# Side-chain changes at the interface of a minibinder and an antirestriction protein

The target, an antirestriction protein from Pseudomonadota: MNTERIEARIVPEDARLSILPRHFGQKMQIVEDRIYDFMRMFSSTYQGGWWQFYELSNGGFYMSPPEAVYDVSIPGNGFSGQMSADAAGITVCLFTFSHLSFEYPDAMWVEHFYWLGSFAGDHAEASLIFEAID

The starting 85-residue minibinder: MLTAKEIFELAYEDAKKAGDERLVRILEEKGASLFSDDGNEDELYARLNERADELEKEQGETEETFDEAVLIYAVRELIRRYRAQ

Predicted structure:
Amino acid sequence: MNTERIEARIVPEDARLSILPRHFGQKMQIVEDRIYDFMRMFSSTYQGGWWQFYELSNGGFYMSPPEAVYDVSIPGNGFSGQMSADAAGITVCLFTFSHLSFEYPDAMWVEHFYWLGSFAGDHAEASLIFEAID
Amino acid sequence: MLTAKEIFELAYEDAKKAGDERLVRILEEKGASLFSDDGNEDELYARLNERADELEKEQGETEETFDEAVLIYAVRELIRRYRAQ
Repeated sequence: MNTERIEARIVPEDARLSILPRHFGQKMQIVEDRIYDFMRMFSSTYQGGWWQFYELSNGGFYMSPPEAVYDVSIPGNGFSGQMSADAAGITVCLFTFSHLSFEYPDAMWVEHFYWLGSFAGDHAEASLIFEAID
Repeated sequence: MLTAKEIFELAYEDAKKAGDERLVRILEEKGASLFSDDGNEDELYARLNERADELEKEQGETEETFDEAVLIYAVRELIRRYRAQ
């Protein structure tokens, strides 16, 4: 049976205060801060702003920055490319979950990485996302 | 520029509107001590960032440290929302 379609739903503004605690418990602050840190590190065109939160039908979570397009450069693996806000958001969230799994070992990081990675596999920019995180 | 009192009022209104009973309880129990001084959003944000860093280093999660993390997150989120307007 093929049940693989994963949908993203926008988290409404009145649910934003409860969403990160529900997904990440006490680590909610470090998750959000590391996502912003990776975005600043990877994109010289990023200037902050109000990010959109998404929940995935498989249990995952990600955030996307507010502009339409970003230049992304990742020195560690040599990636350089232009990504939509959605793809860039997915990319930095995947980096965040991966790095936190080594700093603060917990099954939830691996779970969130796989849930978001499964969603990213069907994304229009999947090739770019997986090249960026390689 | 928001005052600490204005931030508390926004957090409380949002929590009640969302039906977030945990956040309402936290604000009622801890709000006076967090917002007792006349400060502004920059000073509050700096104190909250420092406290968040301390919580990151603490081992284990207790009901009290989780409640504190929820409060810090909510207040920081509201300050960021205001700055984005």

The site comprises target helix residues, including R16, L17, P21, Q29, E32 and D33, and loop residues such as E13, Q26 and W50. The binder meets it mainly through helix 4. Nothing here is measured experimentally: structures and outcomes alike are computed. Each design mutates the baseline, the best binder so far, and is compared with it.

## The ends of helix 4 and their surroundings

L23->M/E61->Q sharply decreases predicted affinity. In the baseline, binder L23 in helix 2 lies against target L17, and binder E61, in a loop, against target Q26. Both mutations are chemically modest, but the complex cannot be modelled reliably, so the cause remains unclear.

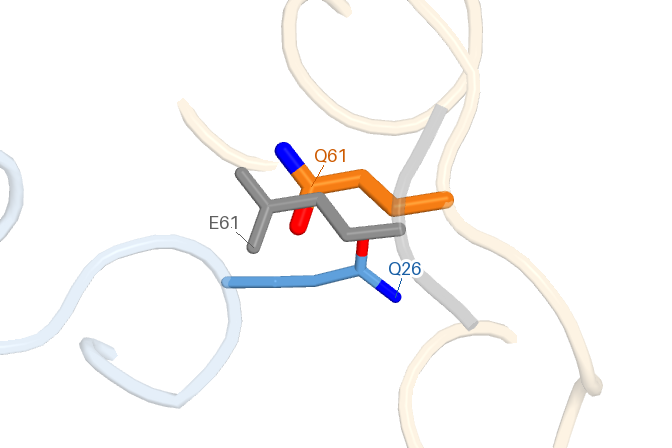
E61->Q near target Q26, with the old side chain gray, the new one orange and target residues blue. Each close-up shows one of several predicted models, with close polar atoms joined by dashes; the text follows the consensus of the predictions, so the two can differ.

With E77->Y/R81->W, computed binding goes down steeply. These helix 4 residues originally form salt bridges, E77 with target R16 and R81 with target E13. Aromatic rings cannot replace that charge pairing, a plausible explanation, although no dependable pose emerges.

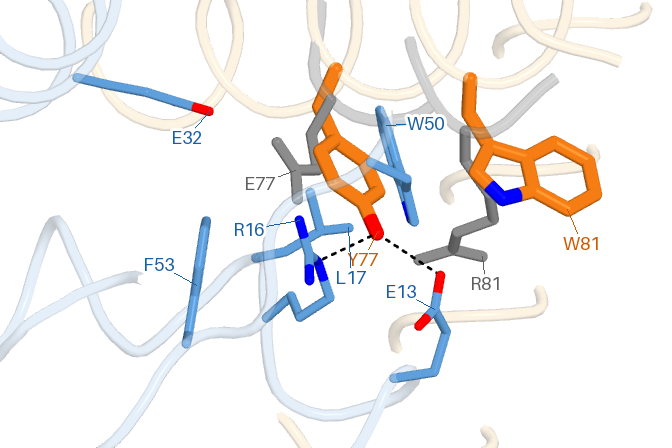
E77->Y/R81->W with target E13, R16, L17, E32 and W50.

T62->Y/F66->N/E77->V underperforms badly in silico, leaving the binder's placement uncertain. Loop residue T62 only grazes target Q26, whereas F66 rests on target G25 and Q26. Losing that ring, the charge at binder position 77, or both could be responsible.

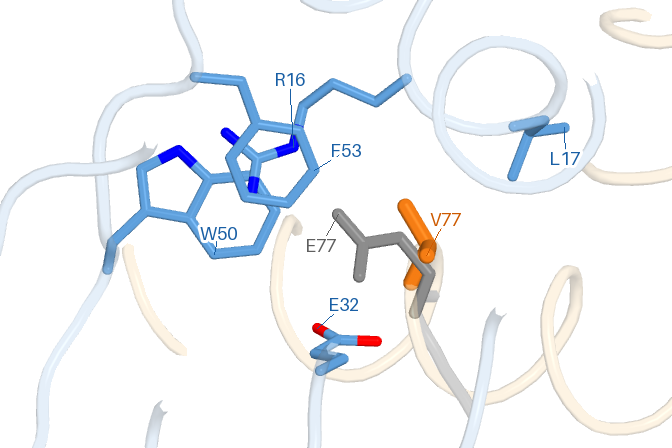
E77->V with target R16, L17, E32 and W50.

Predicted binding is improved by A11->L/R81->K, which becomes the baseline. Lysine preserves the salt bridge to target E13 and the contact with W50, while the new leucine in helix 1 just reaches target L17. Binder A84 gains contact with target G49, but binder L23 loosens from target L17 and binder Y73 loses its hydrogen bond to the target R16 backbone. Neither mutation can be credited alone.

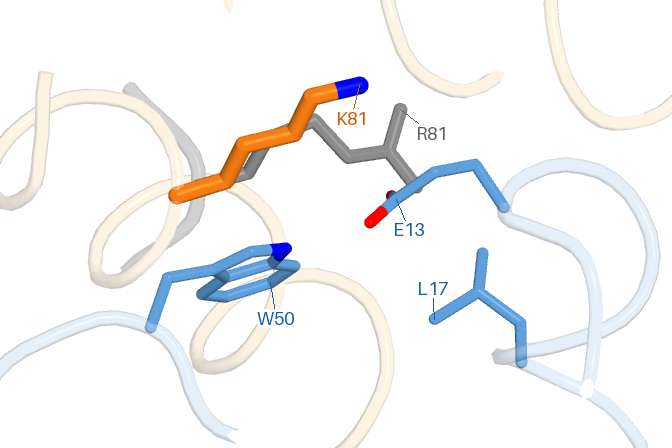
R81->K with target E13, L17 and W50.

## The target's R16–L17 patch and Q26 loop

E56->S/E77->Y brings a large decrease in predicted affinity. Serine in helix 3 stays against target I30 and adds a backbone hydrogen bond to K27. Tyrosine lies across target R16, L17 and W50, but this packing seemingly cannot compensate for the missing salt bridge.

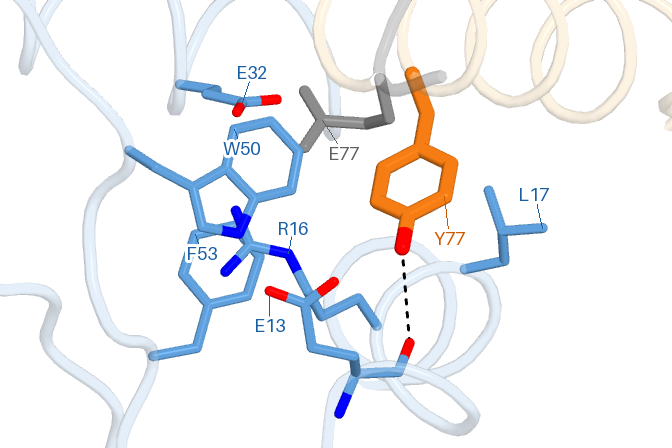
E77->Y with target R16, L17, E32 and W50.

Computed binding goes down with F66->Y/A74->W. Tyrosine reproduces the contacts with target G25 and Q26, and tryptophan remains against target L17, adding a hydrogen bond to its backbone. Binder A84 loses target G49, so the added bulk may shift the helix, but the contacts offer no clear explanation.

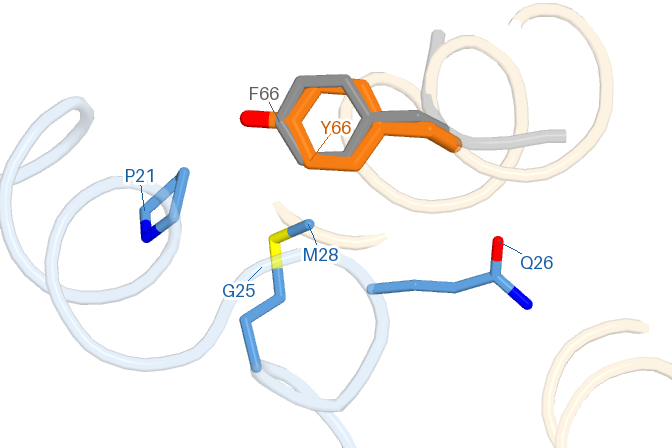
F66->Y with target P21, G25, Q26 and M28.

For T65->S/E77->Y, predicted binding is greatly reduced. Serine retains threonine's hydrogen bond to target Q26, while tyrosine again trades the target R16 salt bridge for packing. Binder Y73 and A74 also lose contact with target P21 and L17, respectively, suggesting that the helix sits less well.

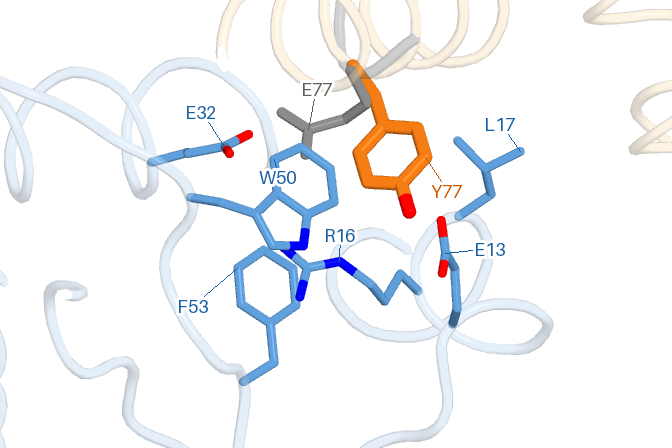
E77->Y with target E13, R16, L17 and W50.

A69->L/A74->G underperforms in silico. Leucine adds packing against target Q26, but the hydrogen bonds from binder T65 and F66 to that residue disappear. Glycine largely gives up alanine's contact with target L17 and, being flexible, may also destabilize helix 4.

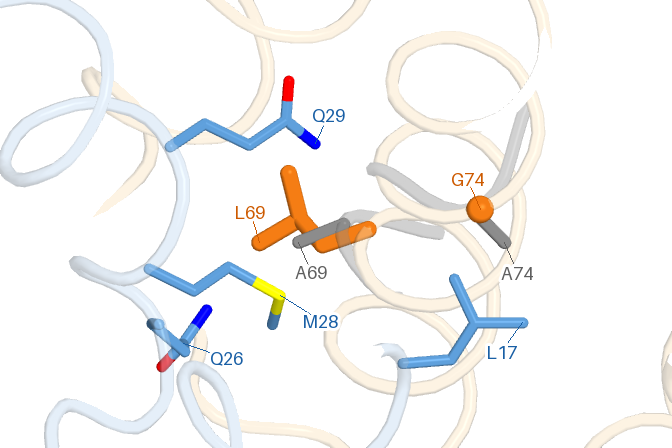
A69->L/A74->G with target L17, Q26, M28 and Q29.

Predicted affinity decreases markedly with F66->W/A69->P/A84->E. Tryptophan still touches target Q26 but loses G25 and the backbone hydrogen bond, while glutamate adds a hydrogen bond to the target G49 backbone. Proline keeps the backbone bond to target Q29, yet lacks an amide hydrogen and may distort the helix.

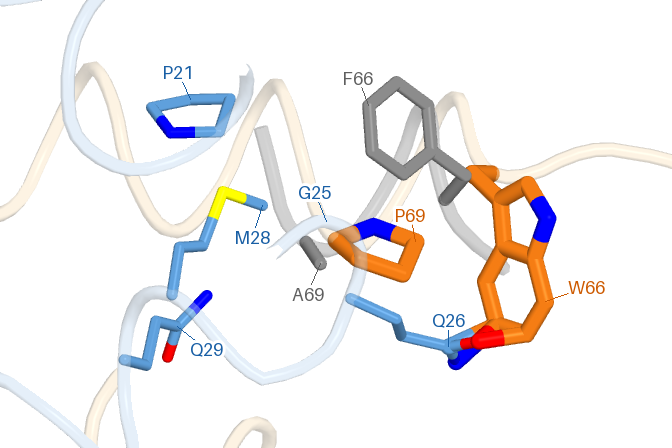
F66->W/A69->P with target G25, Q26 and Q29.

E77->I/K81->V sends computed binding far down, and no trustworthy complex results. Branched, nonpolar side chains replace the partners of target R16 and E13, so lost charge pairing is again a likely cause.

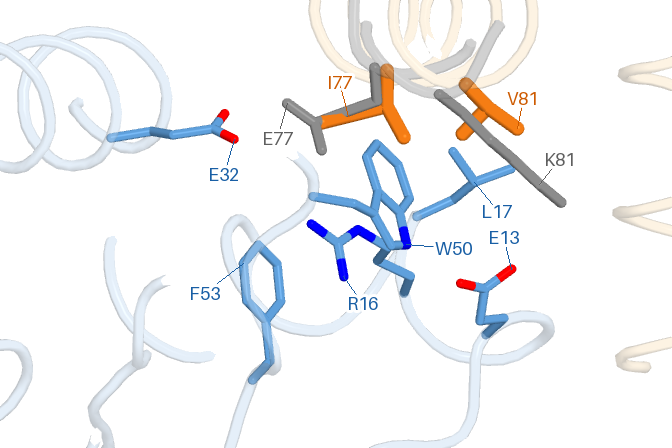
E77->I/K81->V with target E13, R16, L17 and W50.

## Helix 3 and the middle of helix 4

Predicted binding is essentially unchanged by A52->S/E56->D, and the baseline stays. In helix 3, serine brushes target Q29 as alanine does, and the shorter aspartate still reaches target I30. This edge of the interface appears to tolerate conservative mutations.

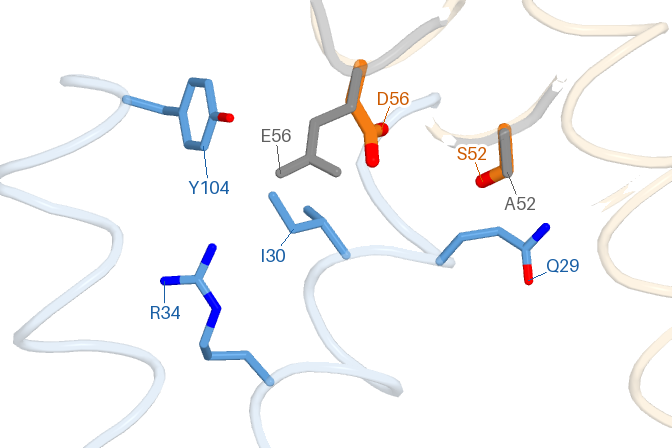
A52->S/E56->D with target Q29, I30, R34 and Y104.

A74->Q/E77->N strongly decreases predicted affinity and yields no reliable pose. Glutamine puts a longer, polar group where alanine meets target L17. Asparagine is polar but neutral, so it cannot form glutamate's salt bridge with target R16. Either could contribute.

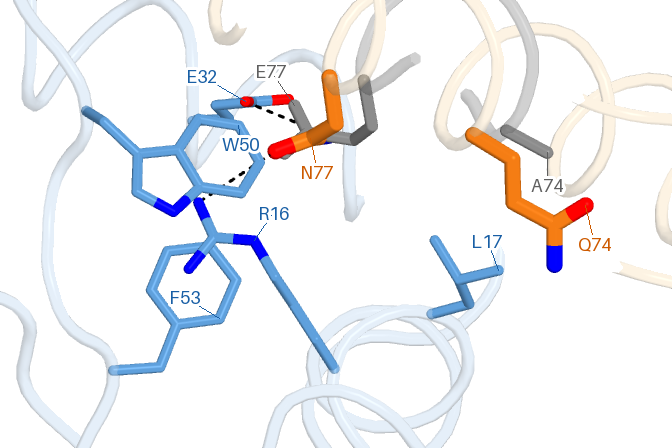
A74->Q/E77->N with target R16, L17, E32 and W50.

L23->I/E77->V underperforms by a wide margin in silico. Isoleucine packs more closely on target L17, and valine keeps contact with it. Removing glutamate ends the likely repulsion from target E32, but also the salt bridge to R16, which appears to matter more.

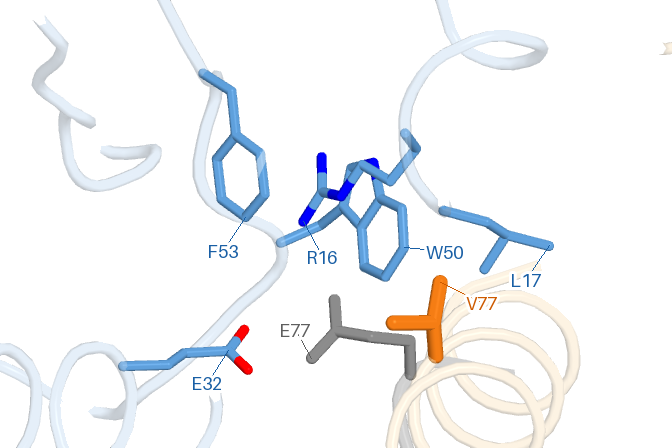
E77->V with target R16, L17, E32 and W50.

Computed binding goes up with E56->D/V70->Y, and both mutations are carried forward. Aspartate keeps target I30 and adds a backbone hydrogen bond to K27. Where valine scarcely reaches target M28, tyrosine covers both P21 and M28, and binder F66 also gains M28. Since E56->D appears earlier in a neutral design, the ring's coverage of this nonpolar patch is the likelier source of the gain.

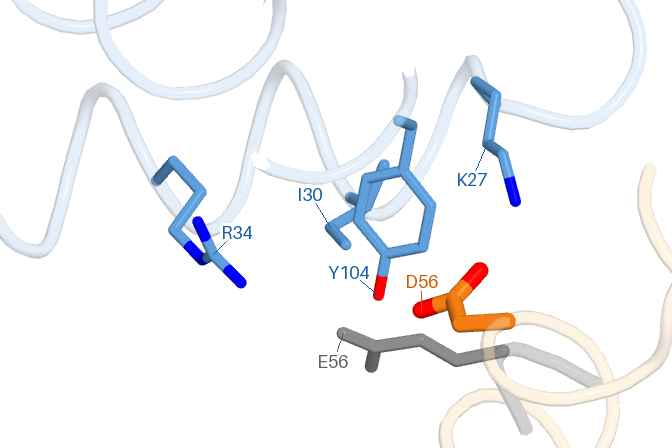
E56->D with target K27, I30, R34 and Y104.

## Around target Q26, Q29 and D33

With L23->W/R76->S, predicted binding is reduced. Tryptophan makes no lasting target contact, where leucine grazes L17. Serine keeps a hydrogen bond to target Q29 but loses arginine's packing there and its salt bridge to D33. Binder R80 also loses its bridge to target D33, suggesting a cost to leaving that acid unpaired.

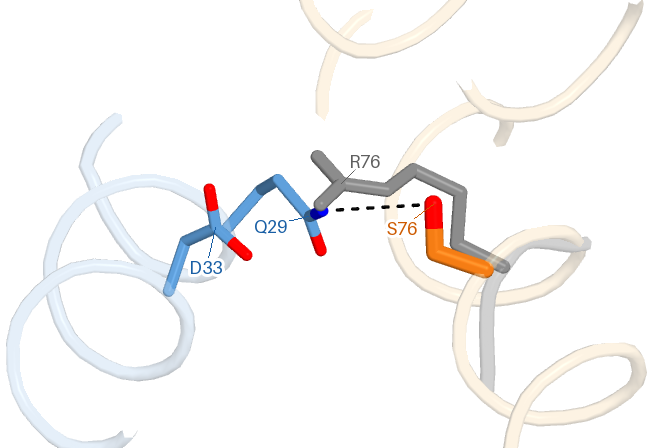
R76->S with target Q29 and D33.

Q59->P/I72->Q/Y82->R increases predicted affinity and becomes the baseline. Binder positions 59, in a loop, and 82, in helix 4, make no persistent target contact before or after, and glutamine touches target Q29 less than isoleucine does. Binder Y70 now reaches target L17, but the contacts otherwise leave the gain unexplained.

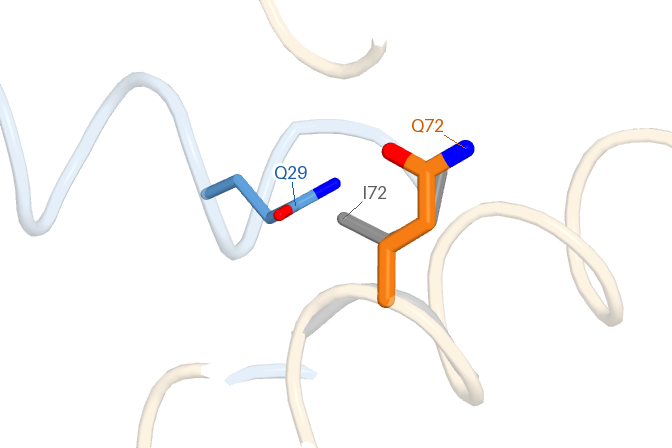
I72->Q with target Q29.

A69->L/Y73->F leaves computed binding about level and is not retained. Phenylalanine covers the same target residues as tyrosine (L17, L20, P21, M28 and Q29), suggesting that the ring matters more than the hydroxyl. Leucine packs on target Q26, whose hydrogen bonds to binder E61 and T65 vanish. A new salt bridge from binder D56 to target R34 may offset this.

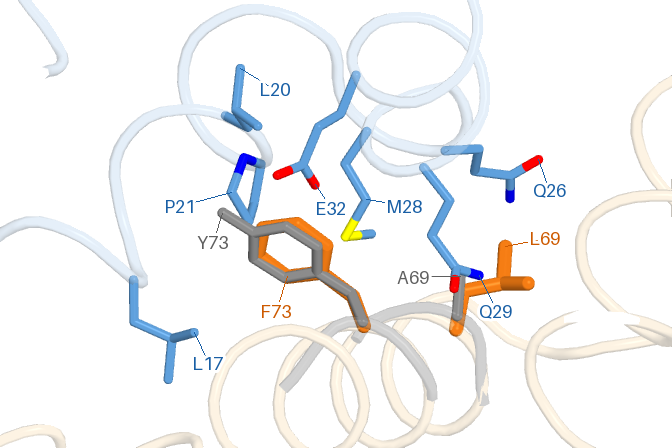
A69->L/Y73->F with target L17, L20, P21, Q26, M28 and Q29.

D37->E/T65->S performs much like the baseline in silico and is not kept. Binder loop position 37 stays clear of the target, and serine's hydroxyl preserves the hydrogen bond to target Q26. This tolerance points to E77->Y as the main liability in the earlier T65->S/E77->Y design.

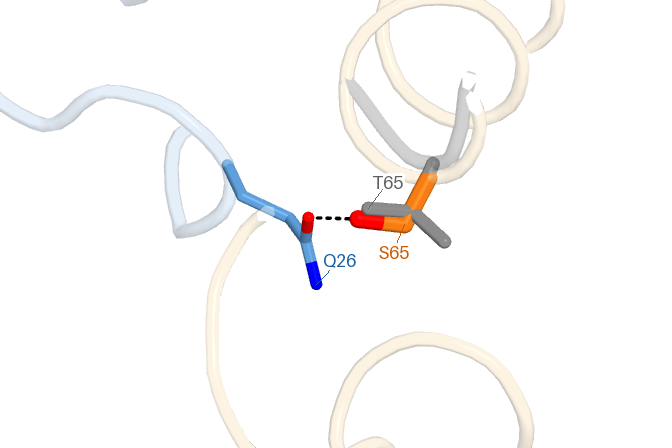
T65->S with target Q26.

Predicted affinity decreases with F66->Q/Q72->S/K81->F. Glutamine at 66 abandons the packing on target P21, G25 and M28 and only skims Q26, which loses hydrogen bonds to binder E61 and T65. Phenylalanine at 81 keeps target W50 but forfeits the E13 salt bridge. Serine's new hydrogen bond to target Q29 apparently cannot make up for these losses.

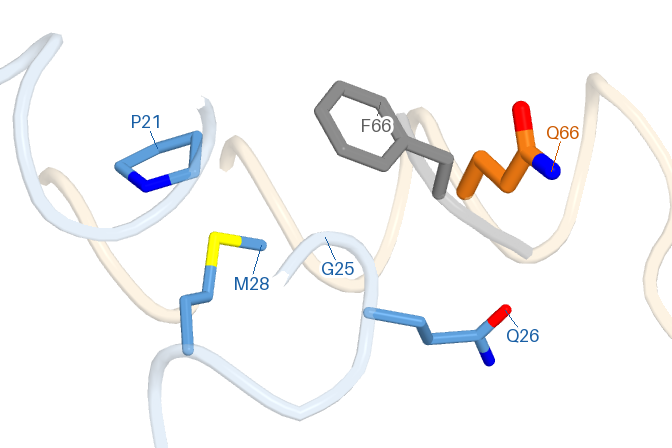
F66->Q with target P21, G25, Q26 and M28.

## The interface as a whole

The best design carries A11->L/E56->D/Q59->P/V70->Y/I72->Q/R81->K/Y82->R. Its interface is modelled with confidence, and its predicted binding is greatly improved over the start.

Its sequence: MLTAKEIFELLYEDAKKAGDERLVRILEEKGASLFSDDGNEDELYARLNERADELDKEPGETEETFDEAYLQYAVRELIRKRRAQ

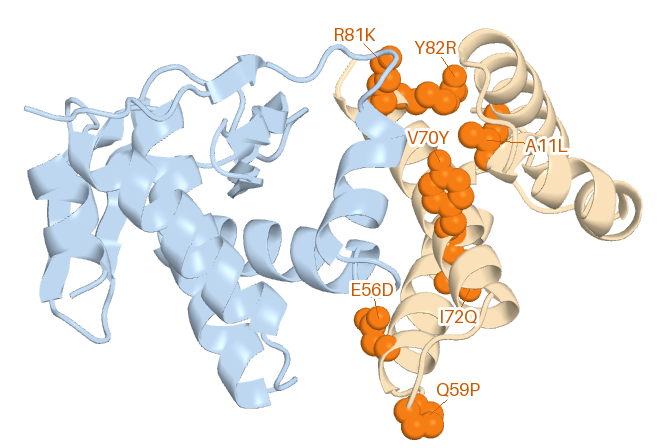
The final complex, with the target pale blue, the binder pale orange and side chains that differ from the start as orange spheres.

The predictions favor a binder whose helix 4 combines aromatic packing with complementary charges. Binder F66, Y70 and a tyrosine or phenylalanine at 73 cover the nonpolar patch formed by target L17, L20, P21 and M28, with a small alanine at 74 beside them. A hydroxyl at binder position 65 and the glutamate at 61 engage target Q26.

Glutamate at binder position 77, paired with target R16, is the most consistent preference: every design replacing it has far lower predicted affinity, although each also carries other mutations. Positive side chains are favored at binder positions 76, 80 and 81, facing target D33, E32 and E13.

The predictions argue against trading these salt bridges for packing, replacing F66, placing bulky residues or glycine at binder position 74, or putting proline within helix 4. Because the mutations come in groups, these preferences remain inferences about the individual positions.